# Substitutions in a minibinder against a LuxR-family regulator

An arginine, met by glutamates from the binder's second helix, marked the site studied on a two-component transcriptional regulator of the LuxR family from Chitinophagaceae. All structures and binding effects described here were predicted by modelling, and none is an experimental finding.

Target sequence: MNNFSIIIVDDHQLFIEGLTALLRANDYNVMGFANSGKALLEQLETQHPDLLLMDIGMKEMDGVELSAEVKKRYPEIKILIISMHAKRVYLEKLIEAGVEGYILKSASDEELKTAIYSIVNGGTYFSSQVSDSILQNMLGRNHQPDVILTPREKDVLKLIAEGMNTKEIAASLFISVNTVESHRKNVLLKTGLKNVAHLIRWAFENGHL

Starting 74-residue minibinder: MSREEELRDFRRKQAAKFAFRVAQKAEKAEVVAKLLRRHGLSPEEIAEEVAEMFKEMLERFARSFKEDFKKFLQ

Here is the predicted structure of the unmutated complex.
């Protein structure tokens, strides 16, 4: 079962090392790694793994494009995408490219092993967090907080989630920087988030940054 | 597998699992720290948020270890 070969594709060396250690401790055959799409494509000229564990967010190459290229040249190679956060548009394009799975980089070691097992046995694996996001979008449902925010608080929260800083928000809403800060404080109080750092982290984790 | 081999195997798997979870969190913390700096937060504020991220990871690992160790002792 664990004799199939794996190449890890990621531009973050520490993640490669931690993932390699995990896989090898569980008797998976990690035959190598690639830090870029170019390096991967060069390796594939002489080495054909059974499975690629591929990061979607590498700086120098679009992971969707790389996945499509690998599938075109080497249709027998299975691909499990690992992503920092779920974005619906990437998932749809990756499914069209023919990848066998998609999980988050925050996935547990158990989820990772389950995903690999399914794919090696001819199946697919798309994490429940990703599948739920697709289903809710197809049904026209949006996540709504239990918290009641004023219209301006919602405006500020939305612009924070879009990556705007205080000056940009103030300019966009035609209000003072001090007024933006007041709305941010009220949003934090109402949501229970500890501070602006938690709010920014929340926005990143939910795919708004 | 002898008892000694079982203990060695348990240790090796737990160490690898921990290394993996550290690597996962470290990558995310790097991205978060850069975003917080771009938004003008102070080094102290950034360090506090990163420390919180690691505390969360350690708590999850400890719970997982507890369950694994209980199974090993049985």
């Amino acid at each position: 079962m664990n004799n199939f070969s794996i190449i890890i594709v990621d531009d973050h060396q520490l993640f490669i090392e931690g993932l390699t250690a995990l896989l090898r401790a569980n008797d998976y055959n990690v035959m190598g790694f690639a830090n870029s799409g170019k390096a991967l494509l060069e390796q594939l000229e002489t080495q054909h793994p059974d499975l690629l564990l591929m990061d979607i967010g590498m700086k120098e190459m679009d992971g969707v494009e790389l996945s499509a290229e690998v599938k075109k040249r080497y249709p027998e190679i299975k691909i499990l995408i690992i992503s920092m956060h779920a974005k619906r548009v990437y998932l749809e394009k990756l499914i069209e490219a023919g990848v066998e799975g998609y999980i988050l980089k925050s996935a547990s070691d158990e989820e990772l092993k389950t995903a690999i097992y399914s794919i090696v046995n001819g199946g697919t694996y798309f994490s429940s967090q990703v599948s739920d996001s697709i289903l809710q979008n197809m049904l026209g449902r949006n996540h709504q907080p239990d918290v009641i925010l004023t219209p301006r608080e919602k405006d500020v929260l939305k612009l924070i989630a879009e990556g705007m800083n205080t000056k940009e928000i103030a300019a966009s809403l035609f209000i003072s920087v001090n007024t933006v800060e007041s709305h941010r404080k009220n949003v934090l109080l109402k949501t229970g988030l500890k501070n602006v750092a938690h709010l920014i982290r929340w926005a990143f984790e939910n795919g708004h940054l | 597998m002898s008892r000694e081999e079982e203990l060695r195997d348990f240790r090796r798997k737990q160490a690898a699992k921990f290394a993996f979870r550290v690597a996962q969190k470290a990558e995310k913390a790097e991205v978060v720290a850069k975003l917080l700096r771009r938004h003008g937060l102070s080094p102290e504020e950034i360090a506090e948020e990163v420390a919180e991220m690691f505390k969360e990871m350690l708590e999850r690992f400890a719970r997982s270890f507890k369950e694994d160790f209980k199974k090993f002792l049985q």

The binder's first helix ran from a hydrophobic patch around target F15 and L19 to the target's C-terminal helix, which carried the arginine, R201. Each mutant was made from and compared with the reference, the best design up to that point. All substitutions were in the binder.

## Polar contacts on the two helices

The K13D, E27R, V32L mutant ranked far lower than the starting design. It had no reliable pose, so its new contacts could not be assessed. Binder E27 had hydrogen-bonded to target H12 and paired with K105, V32 had rested on R201 and F204, and K13 had been peripheral. An arginine beside K105 may have been repelled, but that substitution was not tested alone.

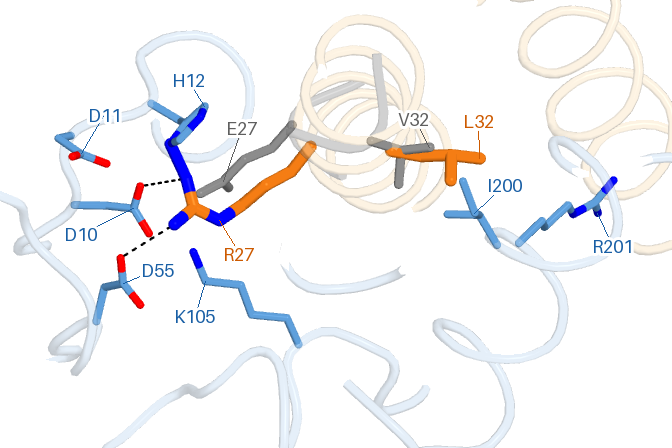
E27R and V32L near target H12, K105, I200 and R201, with old side chains in gray, new ones in orange and target residues in blue. In every panel, a dashed line is a polar contact in that particular model; the text counts only contacts that most of the models share.

Combining K13W, H39D and E56K was predicted to be strongly deleterious, and no credible complex emerged. Binder H39 had lain against target I200, while E56 had formed a salt bridge with R201. Placing a charge beside the isoleucine or a lysine beside the arginine could each have been costly.

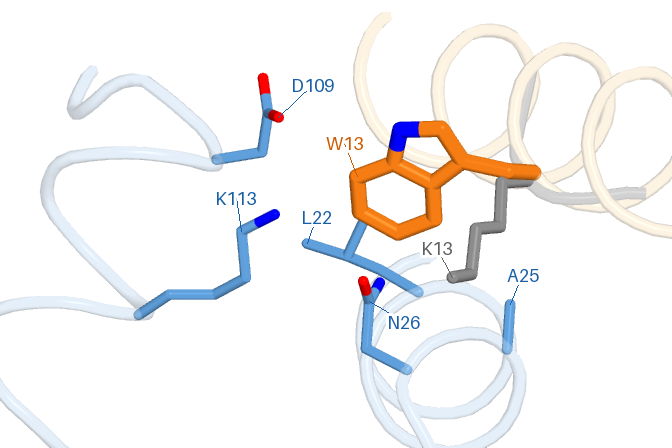
K13W, overlaid on the reference pose, near target L22, A25 and N26.

Q24L with E52I and E56G also ranked far lower, leaving the binder's position uncertain. Leucine could not reproduce the hydrogen bonds from binder Q24 to the backbone of target K105 and A107. The other substitutions stripped negative charge from around target R201, so either loss might have mattered.

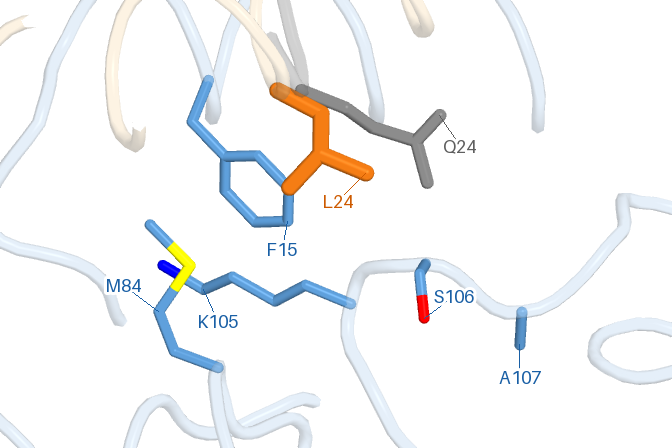
Q24L beside target K105, S106 and A107.

The H39I, E49D mutant was predicted to bind much more weakly and lacked a dependable pose. Binder E49 had hydrogen-bonded to target H198 and paired with R201, which the shorter aspartate may have struggled to reach. The effect of isoleucine at 39, near target I200, could not be separated from this.

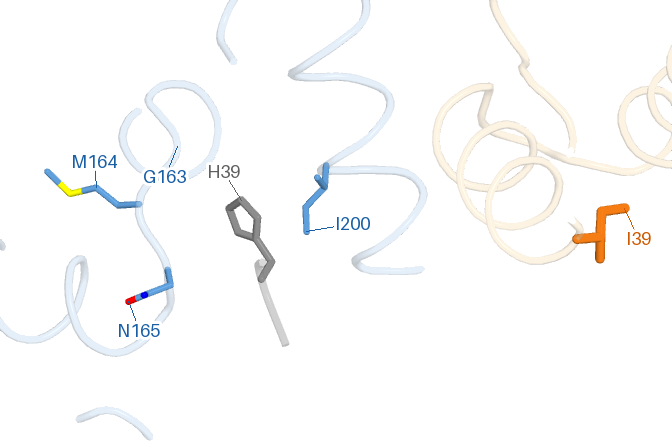
H39I, overlaid on the reference pose, near target G163, M164, N165 and I200.

The mutant carrying E27L, R38K and H39Q ranked higher and became the reference. Binder L27 gave up the polar bonds of glutamate but kept contact with target H12, M84 and K105 and added F15, suggesting that this spot suited a nonpolar side chain. Where R38 had made no lasting contact, K38 met target G163 and paired with E168. Q39 traded contact with I200 for V196 and hydrogen-bonded to R184 and the M164 backbone, as an amide can. The set prevailed despite losing the bond from binder E49 to target H198, although no member could be credited individually.

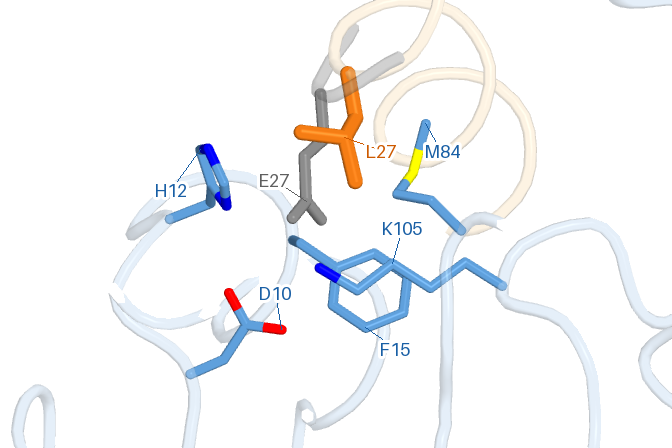
E27L among target D10, H12, F15, M84 and K105.

## The hydrophobic patch and the C-terminal helix

Introducing F20H, A26V and K38E gave a much lower rank and no trustworthy pose. Binder F20 had nestled among target F15, G18, L19, L22 and D109, a largely nonpolar setting that probably suited histidine less well. K38E also put an acid where target E168 had found a partner, whereas binder A26 had only grazed L14.

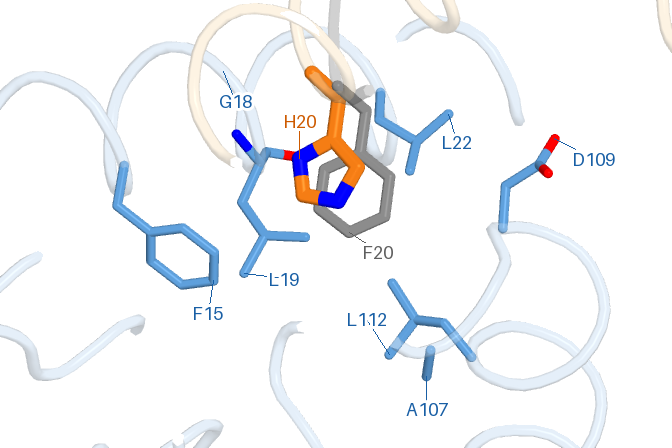
F20H among target F15, G18, L19, L22 and D109.

A16R together with F20Y was predicted to be severely deleterious, with no well-defined complex. Binder A16 had sat just off target A21, L22 and A25, perhaps leaving too little room for arginine. Alternatively, the patch around F20 may not have accommodated a tyrosine hydroxyl.

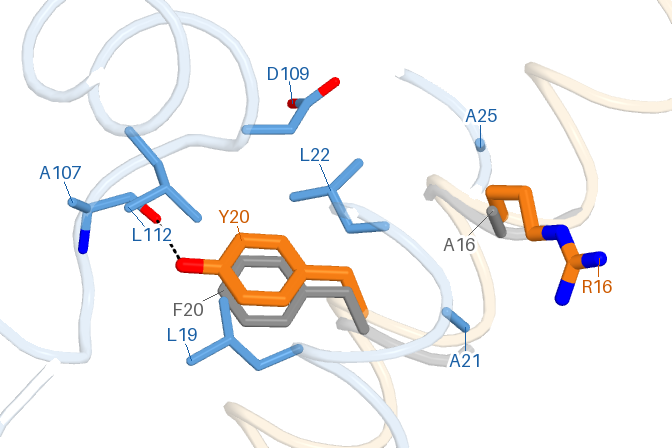
F20Y and A16R near target L19, A21, L22, A25 and D109.

The V32W, L35N mutant was predicted to bind more weakly, though it remained docked. Binder W32 contacted target A197 and I200 instead of F204. N35 gained a hydrogen bond to the I160 backbone but lost the leucine's contacts with I200 and L209. Binder V31 and L36 also lost nonpolar contacts, and K17 its salt bridge to target D109. The new bond apparently did not repay the disturbed packing.

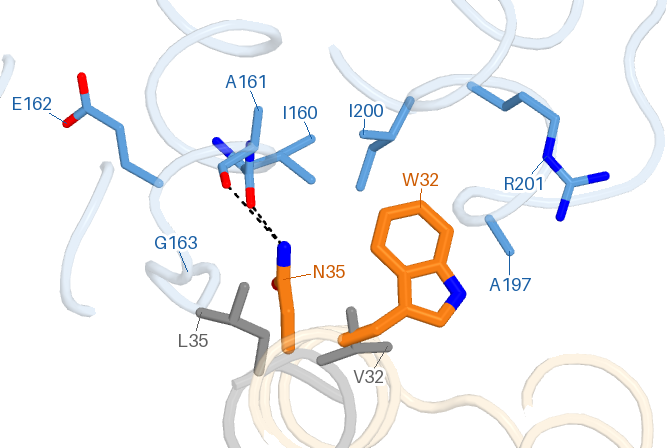
L35N and V32W near target I160, G163, A197 and I200.

A16G alone was predicted to be beneficial and was carried forward. Like alanine, the glycine only skimmed target A21, L22 and A25, now with G18 as well. Binder R12 gained a salt bridge to target D27, while binder K17 and K38 lost theirs. Removing the methyl group may have let the helix settle differently, but the contacts did not clearly explain the gain.

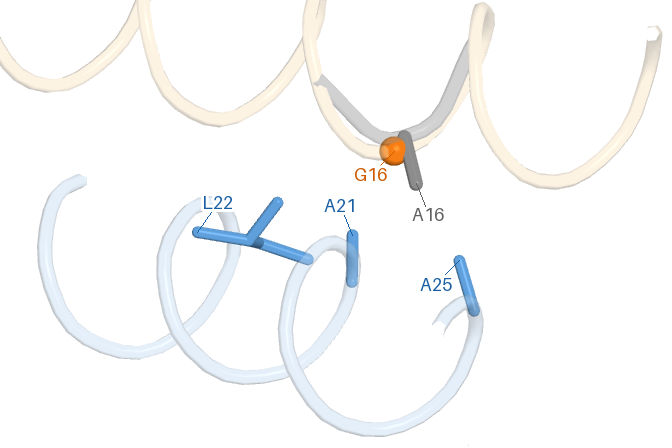
A16G facing target A21, L22 and A25.

A mutant with G16A, F20R and L35H ranked far lower and could not be placed with confidence. It put a charge into the hydrophobic patch and a polar ring where binder L35 had met target I200 and L209. Because alanine at 16 had supported a pose earlier, the other substitutions were the likelier causes.

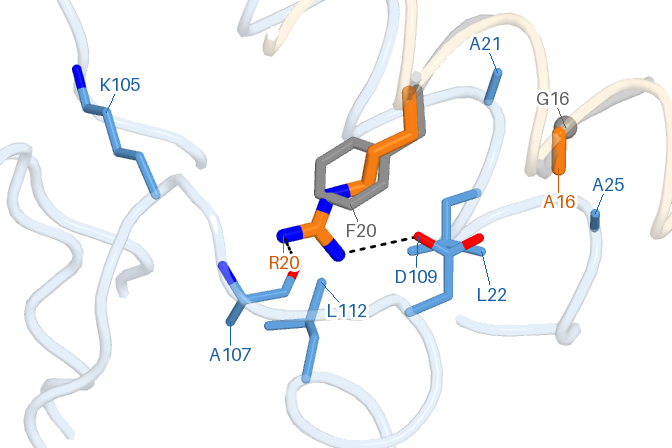
F20R and G16A near target A21, L22, A25 and D109.

## The rim and outward-facing positions

R21M with K70E was predicted to bind more tightly, and both entered the reference. Binder R21 had only brushed target D109, and neither new residue held a lasting contact. Elsewhere, binder K38 regained its salt bridge to target E168 and hydrogen-bonded to the G163 backbone, while Q39 reached I200. Any benefit thus appeared indirect.

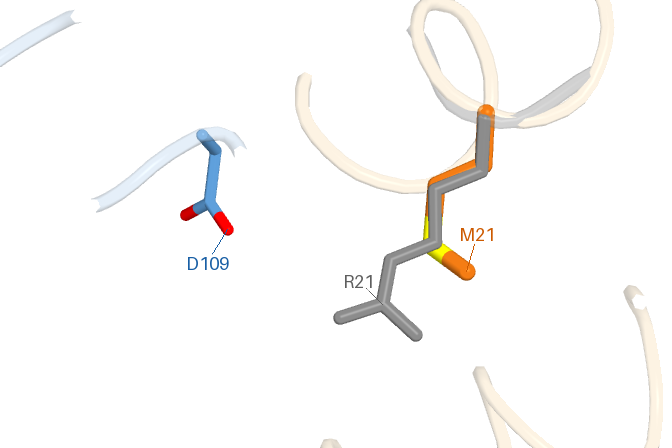
R21M near target D109.

K28R was predicted to be neutral and was not retained. Lysine and arginine both lay against target F204, consistent with either long, basic side chain serving there.

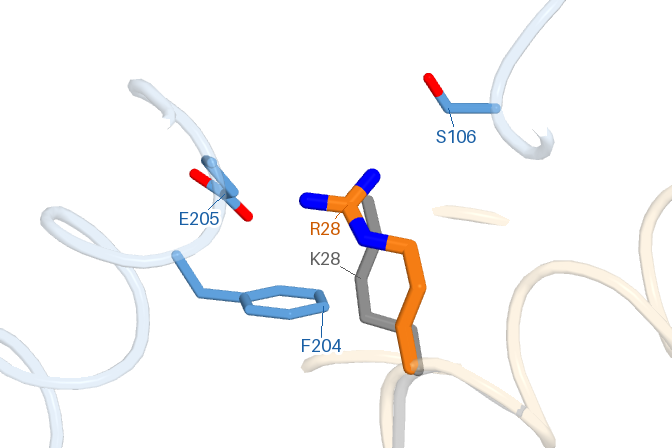
K28R near target S106, F204 and E205.

R11F left the rank essentially unchanged and was also set aside. Neither side chain engaged the target steadily, which probably explained why so large a chemical change mattered so little.

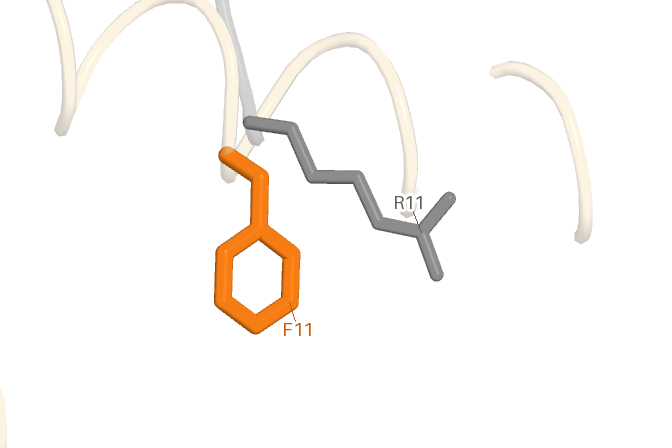
R11F, with no target residue close enough to be drawn.

## Contacts around the target's acidic residues

The K17I, F20R, A26Q mutant was predicted to bind far more weakly and yielded no convincing pose. In this reference, binder K17 was again paired with target D109, a bond isoleucine could not make. Arginine once more displaced F20 from the hydrophobic patch, and glutamine added bulk near target L14. Any of these could have contributed.

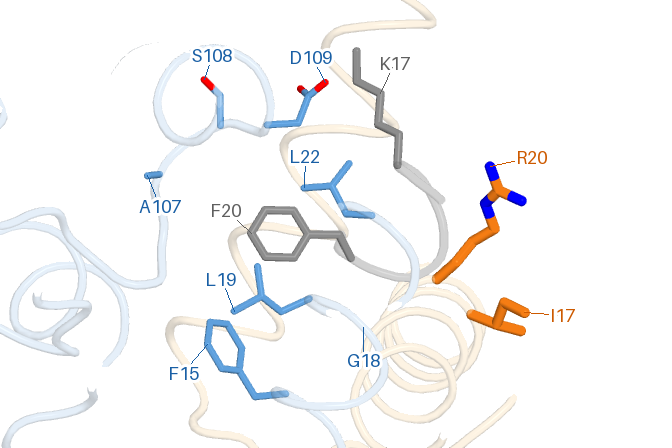
F20R and K17I, overlaid on the reference pose, near target F15, L19, L22 and D109.

K25T, L36M and K38R together ranked higher, giving a new reference. Binder position 25 stayed clear of the target. M36 kept contact with target A197 and exchanged I200 for R201, while R38 preserved the lysine's bonds to G163 and E168. Binder K28 gained a salt bridge to target E205, although it also approached the like-charged R201, and Q39 lost contact with I200. The new ion pair may have helped, but no substitution was isolated.

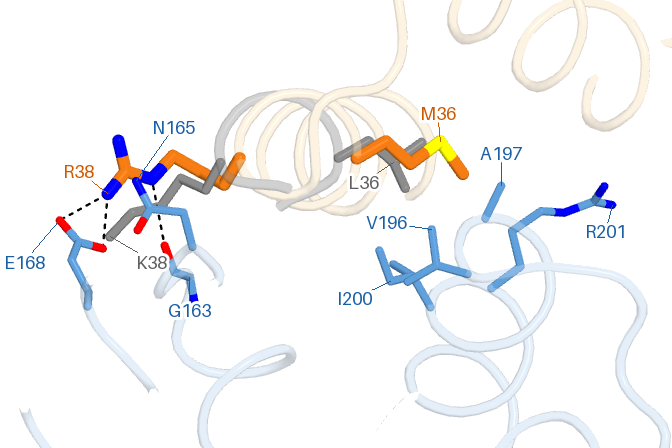
K38R and L36M near target G163, E168, A197, I200 and R201.

On its own, K17A was predicted to be deleterious. Alanine lost the salt bridge to target D109 and made only marginal contact with it and L22, while binder K13 slipped off target N26. Added contacts from binder F20 to target L112 and M36 to I200 did not compensate, suggesting that the lysine's charge and reach were useful.

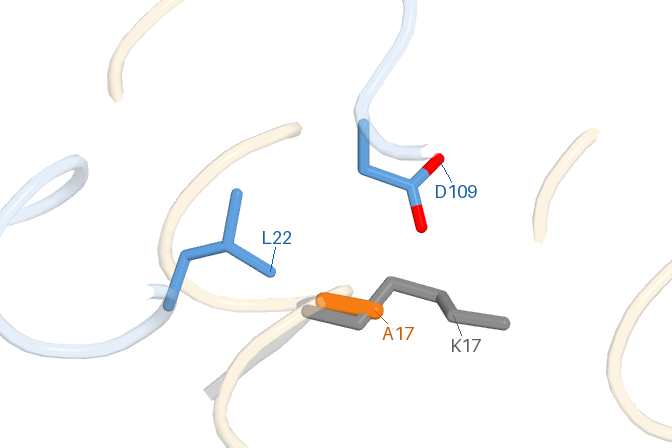
K17A near target L22 and D109.

## What the predictions favored across the site

The best design was the reference produced by K25T, L36M and K38R. It ranked far higher than the start and had a confidently modelled interface. It carried A16G, R21M, K25T, E27L, L36M, H39Q and K70E, with position 38 restored to arginine.

Final sequence: MSREEELRDFRRKQAGKFAFMVAQTALKAEVVAKLMRRQGLSPEEIAEEVAEMFKEMLERFARSFKEDFEKFLQ

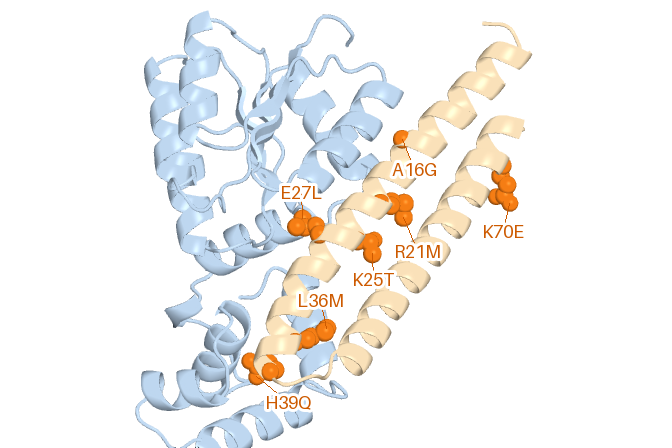
The final complex, with the target in pale blue, the binder in pale orange and side chains that differ from the start as orange spheres.

The predictions favored a nonpolar face on the binder's first helix: F20 in the target's F15, L19 and L22 patch, L27 beside H12 and F15, and aliphatic residues at 31, 32, 35 and 36 along A197, I200 and F204. Glycine was preferred to alanine at 16.

Around that face, they favored lysine at binder position 17 for target D109, and basic side chains at 28 and 38 near E205 and E168. Glutamines at 24 and 39 bonded to the backbone of target loops, and glutamates at 49, 52 and 56 paired with target R201.

The predictions argued against trimming binder K17 to alanine. Replacing F20 or Q24, making position 35 polar, enlarging V32 and altering the glutamates facing target R201 also appeared best avoided, although those warnings rested on mutants with several substitutions.